# Fitting a minibinder to HPA2

The surface this binder covers is a patchwork of helix, strand and loop on histone acetyltransferase HPA2 from Thiohalobacter thiocyanaticus. The binder is a helical protein of 92 residues. Every structure and binding outcome here comes from prediction rather than measurement.

Target sequence: MRSGVREAVRGDLVHIIELYRQLNPQDSVLTDETAQATFDEIMENHWLHLFVLEDKGRVESTCYLSCTPNLTRSARPFGVIENVVTDEQSRGRGFGKRVVKHALDVAWGHSCYKVMLLTGSKKDTTHDFYRSCGLSGNKKRGYVMYYDTSEIQR

Starting binder: MDLEELIEEEFQRMYRRQARYAGQVDRLNAAFLPNFENSLKKKGRGVLRKARKSNPGKDRAELEALVDKARSKVFAKFKSVYREEKERRARQ

Predicted complex (target, then binder):
């Protein structure tokens, strides 16, 4: 087997951050201390899952699943997927789909009754990608408020 | 309260939730076992860190063994429940 999806380990952290720079190039650089502390918080929380796809020893794709305990739907949790990114030189090889489908399977293993994500992308290719993973773009309407948007529109 | 009992209760809460879900879902997902094992391992990391903080004089290997024992006991119990539920559904 040349590739596989798994939970991240500490040694993946630098590579995950490199992928995140492709996802959000405008983000400020994290200190090593902040990145490691945040990573440890994720690894110690059984509701949180940072997945990587490793191919030939290289981290090629990642996504982040959070599962939230819930008091509705017979106390079944719900899941949220964030931070889906595949290395730009490795796109078109099905890596992103594999990592997202793995996250969905893990969410079902938590007995989640649904998994959600939001995308700001208007690209048909992005929407086609998520539909190919089994997600529907027409079941919910997304609303978002950013902390820093008040600085722009005041 | 006994340290071992405190550690065991952390995992017992997870067991009760997982066992309830296994009885509620329409189809038993084969991923229930490996996903639950992984969740217990992740919980164990946090339980160990808290136990070390609360018991700074206690040997680290002893704390690790208590955590591993409690985690393994709960996982074994869930494996049995999962197999029984799978068998029950097969007869329906």
């Amino acid at each position: 087997m040349r590739s596989g999806v798994r939970e991240a380990v500490r040694g993946d952290l630098v590579h995950i951050i490199e992928l995140y720079r492709q996802l959000n190039p405008q983000d400020s650089v994290l200190t090593d201390e902040t990145a490691q502390a945040t990573f440890d918080e994720i690894m110690e929380n059984h509701w949180l899952h940072l997945f990587v796809l490793e191919d030939k020893g290289r981290v090629e794709s990642t996504c982040y699943l959070s599962c939230t305990p819930n008091l509705t739907r017979s106390a079944r949790p719900f899941g949220v997927i964030e931070n889906v990114v595949t290395d730009e030189q490795s796109r078109g090889r099905g890596f992103g789909k594999r990592v997202v489908k793995h996250a969905l399977d893990v969410a079902w293993g938590h007995s989640c009754y649904k998994v959600m994500l939001l995308t700001g992308s208007k690209k048909d290719t992005t929407h086609d990608f998520y539909r190919s993973c089994g997600l529907s773009g027409n079941k919910k309407r997304g609303y978002v408020m950013y902390y820093d948007t008040s600085e722009i529109q005041r | 309260m006994d340290l071992e009992e405190l550690i065991e209760e952390e995992f017992q809460r997870m067991y009760r939730r997982q066992a309830r879900y296994a009885g509620q879902v329409d189809r038993l997902n084969a991923a229930f076992l490996p996903n639950f094992e992984n969740s217990l391992k992740k919980k164990g990391r946090g339980v160990l860190r808290k136990a070390r903080k609360s018991n700074p004089g206690k040997d680290r290997a002893e704390l690790e063994a208590l955590v591993d024992k409690a985690r393994s006991k709960v996982f074994a119990k869930f494996k049995s429940v999962y197999r029984e539920e799978k068998e029950r559904r097969a007869r329906q």

Each mutant is built on, and compared with, the best design so far, which we call the parent sequence. The starting binder has no reliable predicted position on the target.

## The binder's two helices

We begin with V to L at position 25, in a loop, and R to S at position 49, in helix 2. Neither original residue has a known partner. For predicted binding, the pair is neutral. The mutant finds no settled position either, and the parent sequence stands.

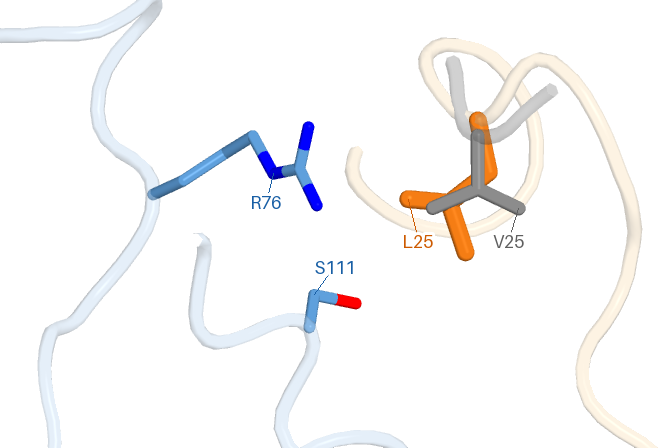
V to L at position 25 with target R76 and S111, showing the old side chain in gray, the new one in orange and target residues in blue. In every panel, a dashed line is a polar contact in that particular model; the text counts only contacts that most of the models share.

Next come R to M at position 17, in helix 1, and S to L at position 39, in helix 2, again without known contacts. Honestly, this mutant looks like a step backward in the predictions. It remains unplaced, so contacts cannot tell us why.

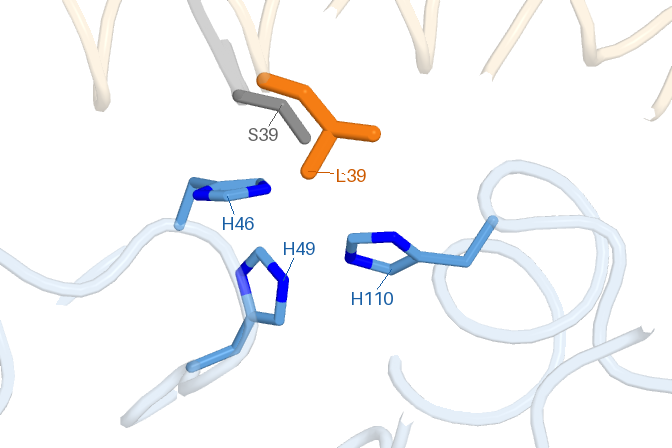
S to L at position 39, with target H46, H49 and H110.

R to Y at position 20 replaces another helix 1 arginine with no assigned partner. Predicted affinity turns out higher, and this becomes the parent sequence. The binder now has a defined pose, with Y20 lying against the target's S74 and hydrogen bonding to its backbone. A rigid ring tipped with a hydroxyl plausibly anchors this loop better than a flexible, charged chain.

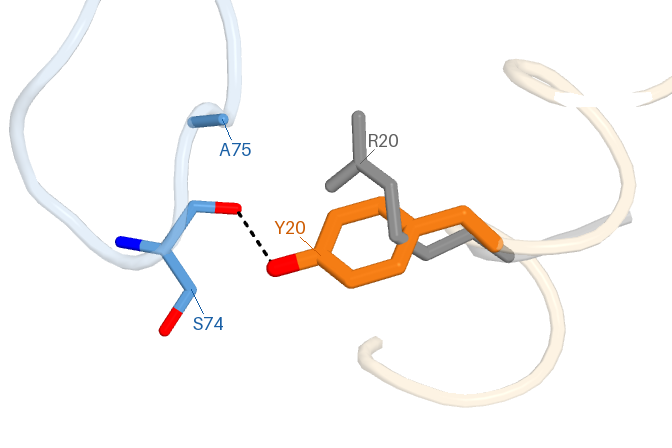
R to Y at position 20, with target S74 and A75.

## Around the target's G109 and P77

F to H at position 32 changes a helix 2 ring that rests on the target's G109 and S111. Relative to the parent sequence, it makes the modelled interaction neither stronger nor weaker. Histidine still covers G109 and hydrogen bonds to S111, while binder Q24 settles against the target's S74. The polar contact may simply offset lost hydrophobic packing, and F32 stays.

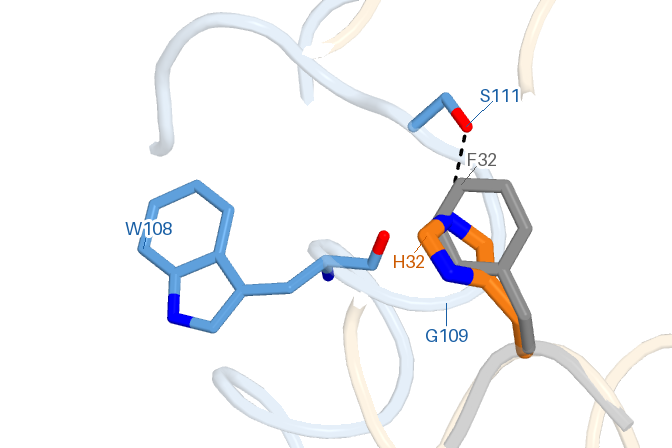
F to H at position 32, with target W108, G109 and S111.

Now take Y to K at position 21 with N to M at position 35. Y21 hydrogen bonds to the target's A75 backbone and lies against P77 and S111, while N35 bonds to the V106 backbone and touches V106 and G109. Against the parent sequence, the pair sharply lowers predicted affinity, and the pose dissolves. Aromatic rings stack well on proline, so losing Y21 is a plausible cause, though the mutations are not separated.

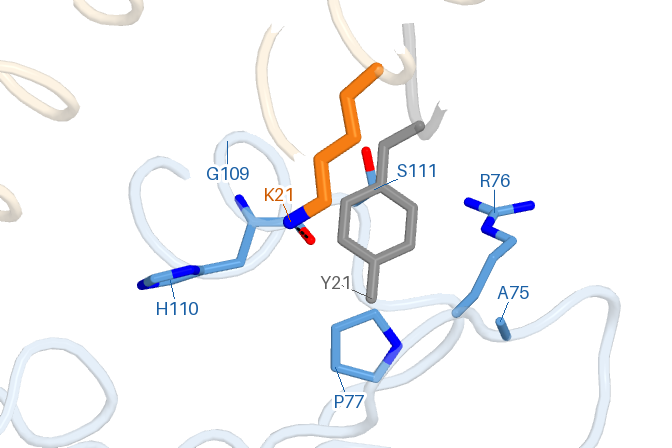
Y to K at position 21, with target A75, R76, P77, G109, H110 and S111.

## The target's E7, E44 and H46

Q to A at position 18 comes with K to Y at position 42. Q18 only grazes the target's G109, whereas K42 forms a salt bridge with E7, leans on H46 and hydrogen bonds to the L48 backbone. For predicted binding, the combination is severely detrimental, leaving no dependable pose. Tyrosine cannot supply lysine's positive charge, which makes position 42 the likelier culprit.

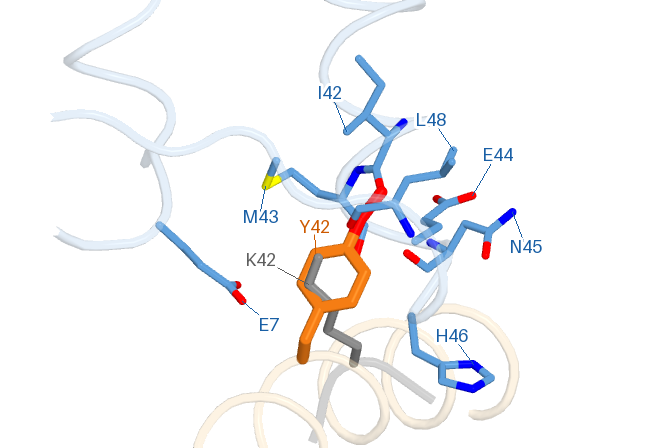
K to Y at position 42, with target E7, I42, M43, E44, N45, H46 and L48.

R to E at position 49 reverses the charge of a residue that lies against the target's E44 in a salt bridge. This mutant looks like a step backward in the model, and its placement becomes uncertain. Two neighboring acids probably repel. Serine here came with no predicted cost earlier, but that binder had no established bridge to lose.

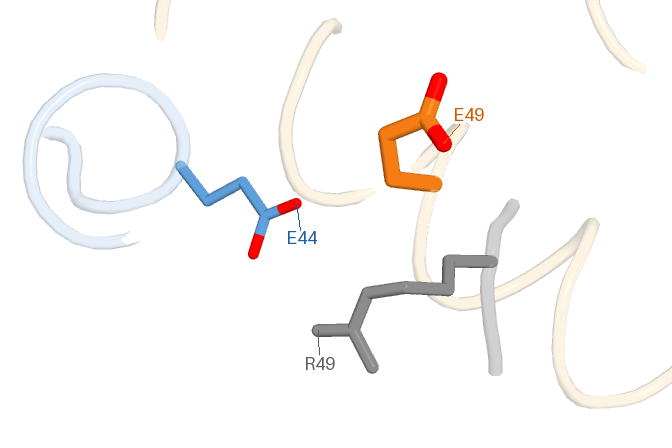
R to E at position 49, with target E44.

The next mutant combines F to M at position 32 with K to D at position 43. F32 sits on the target's G109 and S111, and K43 has no lasting partner. Computed affinity turns out higher, and both mutations enter the parent sequence. M32 only brushes the old partners, but D43 nestles against the target's H46, hydrogen bonding to its side chain and backbone. That suggests aspartate drives the gain, although neither mutation is tested alone.

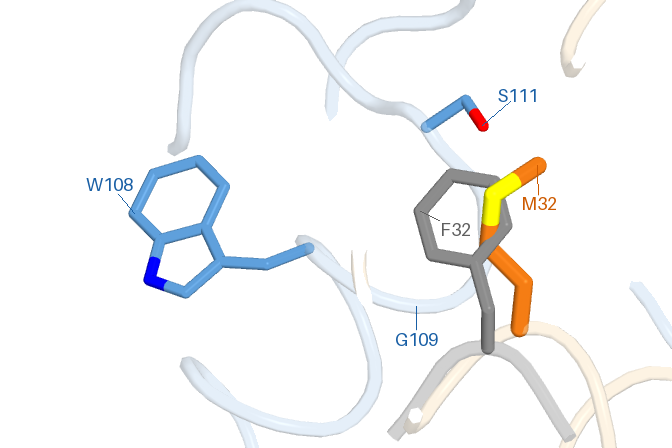
F to M at position 32, with target W108, G109 and S111.

Y to F at position 20 and D to L at position 43 remove the groups that hydrogen bond to the target's S74 and H46, respectively. Relative to the parent sequence, they make the predicted interaction weaker. F20 hardly reaches S74, and L43 holds no consistent contact. Either loss could be responsible.

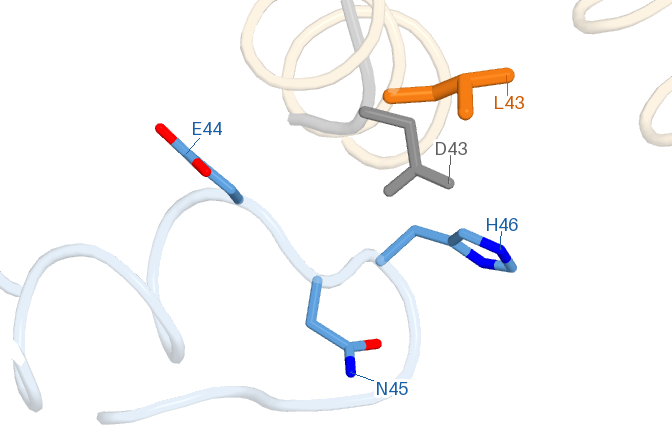
D to L at position 43, with target E44, N45 and H46.

D to L at position 43 on its own takes away the same partner for the target's H46 while leaving Y20 in place. With the parent sequence as the baseline, it lowers predicted affinity. Leucine again finds no partner, and added packing of binder R49 on the target's E44 does not compensate. This site appears to favor a hydrogen bond acceptor, so D43 stays.

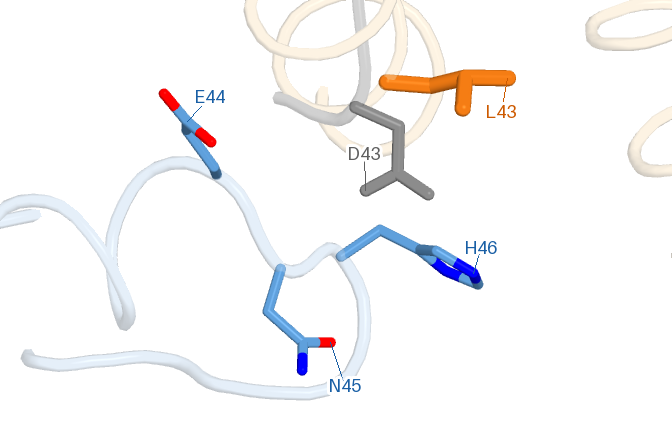
The single mutation D to L at position 43, with target E44, N45 and H46.

## The target's V106 helix and neighboring loops

N to T at position 35 alters a residue that hydrogen bonds to the target's V106 backbone and touches G109. For predicted binding, it is beneficial, and it joins the parent sequence. T35 gives up that bond but fits against G109 and H110, and binder Q18 gains a hydrogen bond to the G109 backbone. A compact, branched side chain may let the helices sit more snugly.

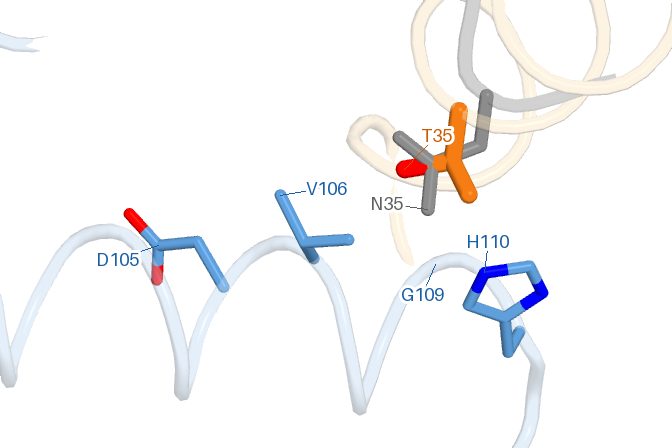
N to T at position 35, with target D105, V106, G109 and H110.

Y to K at position 20 is paired with K to S at position 42. Y20 holds the target's S74, while K42 bridges to E7, bonds to the I42 and L48 backbones, and lies along M43, N45 and H46. Honestly, the prediction looks like a big step backward. No convincing pose survives, perhaps because two separate anchors go at once.

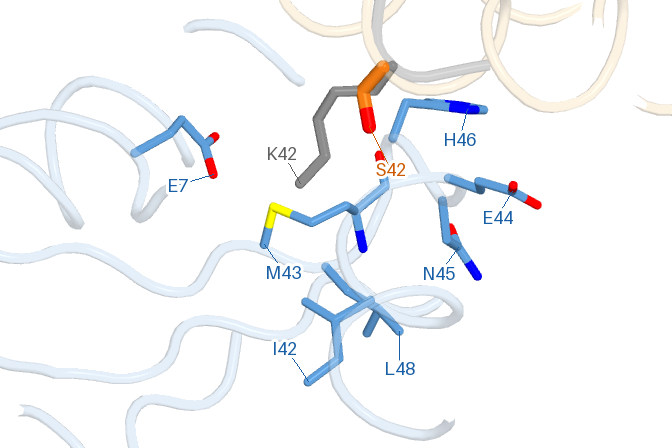
K to S at position 42, with the mutant laid onto the earlier design's pose beside target E7, I42, M43, E44, N45, H46 and L48.

N to P at position 29 changes a binder loop residue that skims the target's W108. Predicted affinity turns out essentially unchanged. Proline packs against the tryptophan, but binder Q18 and M32 lose their hydrogen bond and packing, respectively, at the target's G109. Gains and losses seem to cancel, and N29 remains.

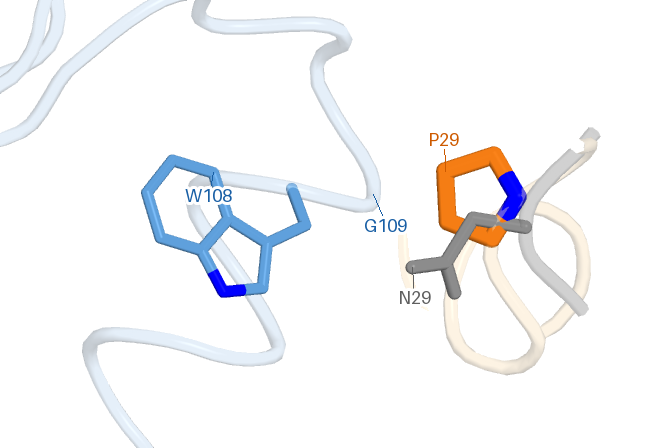
N to P at position 29, with target W108 and G109.

## The two ends of the interface

K to S at position 42 returns, now with G to F at position 46. K42 ties the target's E7 to the stretch from I42 to L48, and G46 scarcely meets E44. Relative to the parent sequence, the modelled interaction is much weaker. S42 reaches only the target's H46, while F46 rests on E44. Binder N38 loses its hydrogen bond to E7, and D43 its bond to the H46 backbone. Serine is probably too short, and lacks the charge, to replace lysine, though the bulky phenylalanine may contribute.

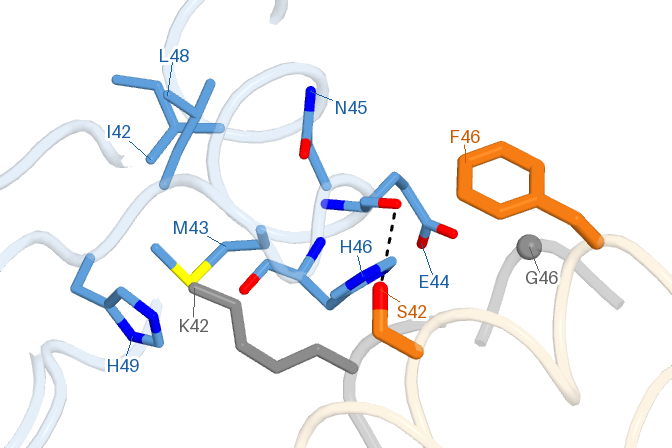
K to S at position 42 and G to F at position 46, with target I42, M43, E44, N45, H46, L48 and H49.

Y to L at position 20 comes with V to T at position 25. Y20 grips the target's S74, and V25 lightly touches R76 and S111. Against the parent sequence, the pair lowers expected affinity. L20 makes no sustained contact, T25 only grazes R76, and binder Q18 loses its bond to the target's G109. This fits a preference for tyrosine at position 20, without isolating it.

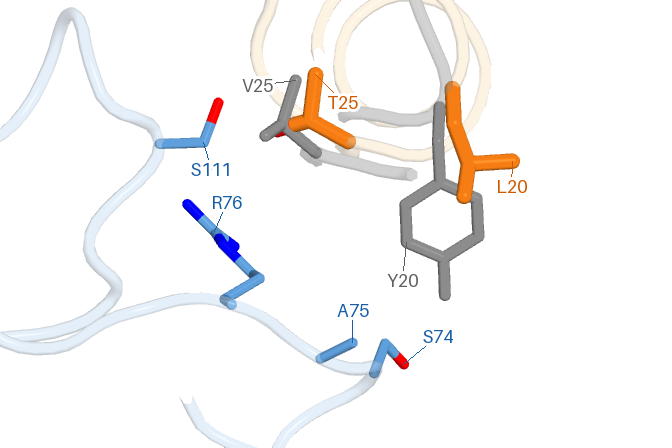
Y to L at position 20 and V to T at position 25, with target S74, A75, R76 and S111.

Q to I at position 24 and A to M at position 31 replace residues with only glancing contacts, Q24 at the target's S74 and A31 at D105 and G109. For predicted binding, the pair is beneficial, giving a new parent sequence. I24 packs against the target's R76, and M31 reaches D105 and V106. Both plausibly bury more nonpolar surface, so they share the credit.

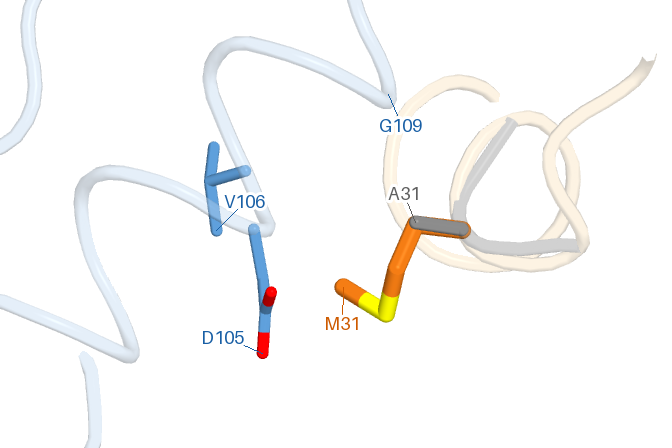
A to M at position 31, with target D105, V106 and G109.

R to H at position 49 swaps out the arginine that pairs with the target's E44. This mutant looks like a step backward in the predictions. Binder H49 keeps no regular contact, and K42 loses its bond to the target's I42 backbone. Histidine, shorter and mostly uncharged, probably cannot maintain the salt bridge.

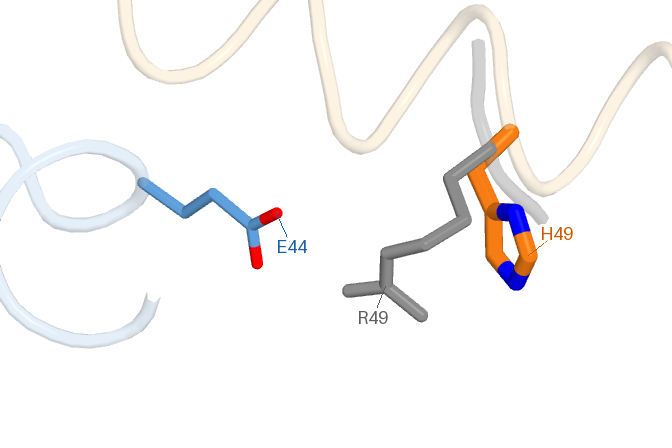
R to H at position 49, with target E44.

## The whole interface

The best design carries Y20, I24, M31, M32, T35 and D43. It is predicted to bind far better than the start, with a confidently modelled interface.

Final binder: MDLEELIEEEFQRMYRRQAYYAGIVDRLNAMMLPTFENSLKKDGRGVLRKARKSNPGKDRAELEALVDKARSKVFAKFKSVYREEKERRARQ

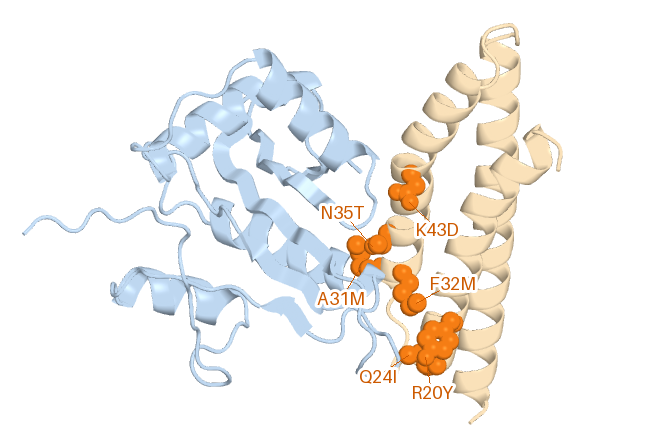
The final complex, with the target in pale blue, the binder in pale orange and side chains that differ from the start as orange spheres.

On binder helix 1, the predictions favor tyrosines at positions 20 and 21, which pack on the target's loop from S74 to P77 and hydrogen bond to its backbone. Near the target's helix from D105 to H110, they favor a compact threonine at 35. Hydrophobic residues at 24 and 31 help as a pair, while position 32 appears more tolerant.

Further along helix 2, the predictions favor specific polar partners: lysine at 42 for the target's E7 and nearby backbone, aspartate at 43 for H46, and arginine at 49 for E44. They argue against leucine at 43 and glutamate or histidine at 49. Replacing Y20, Y21 or K42 also looks risky, since every such mutant fares worse in the model, though always alongside a second mutation.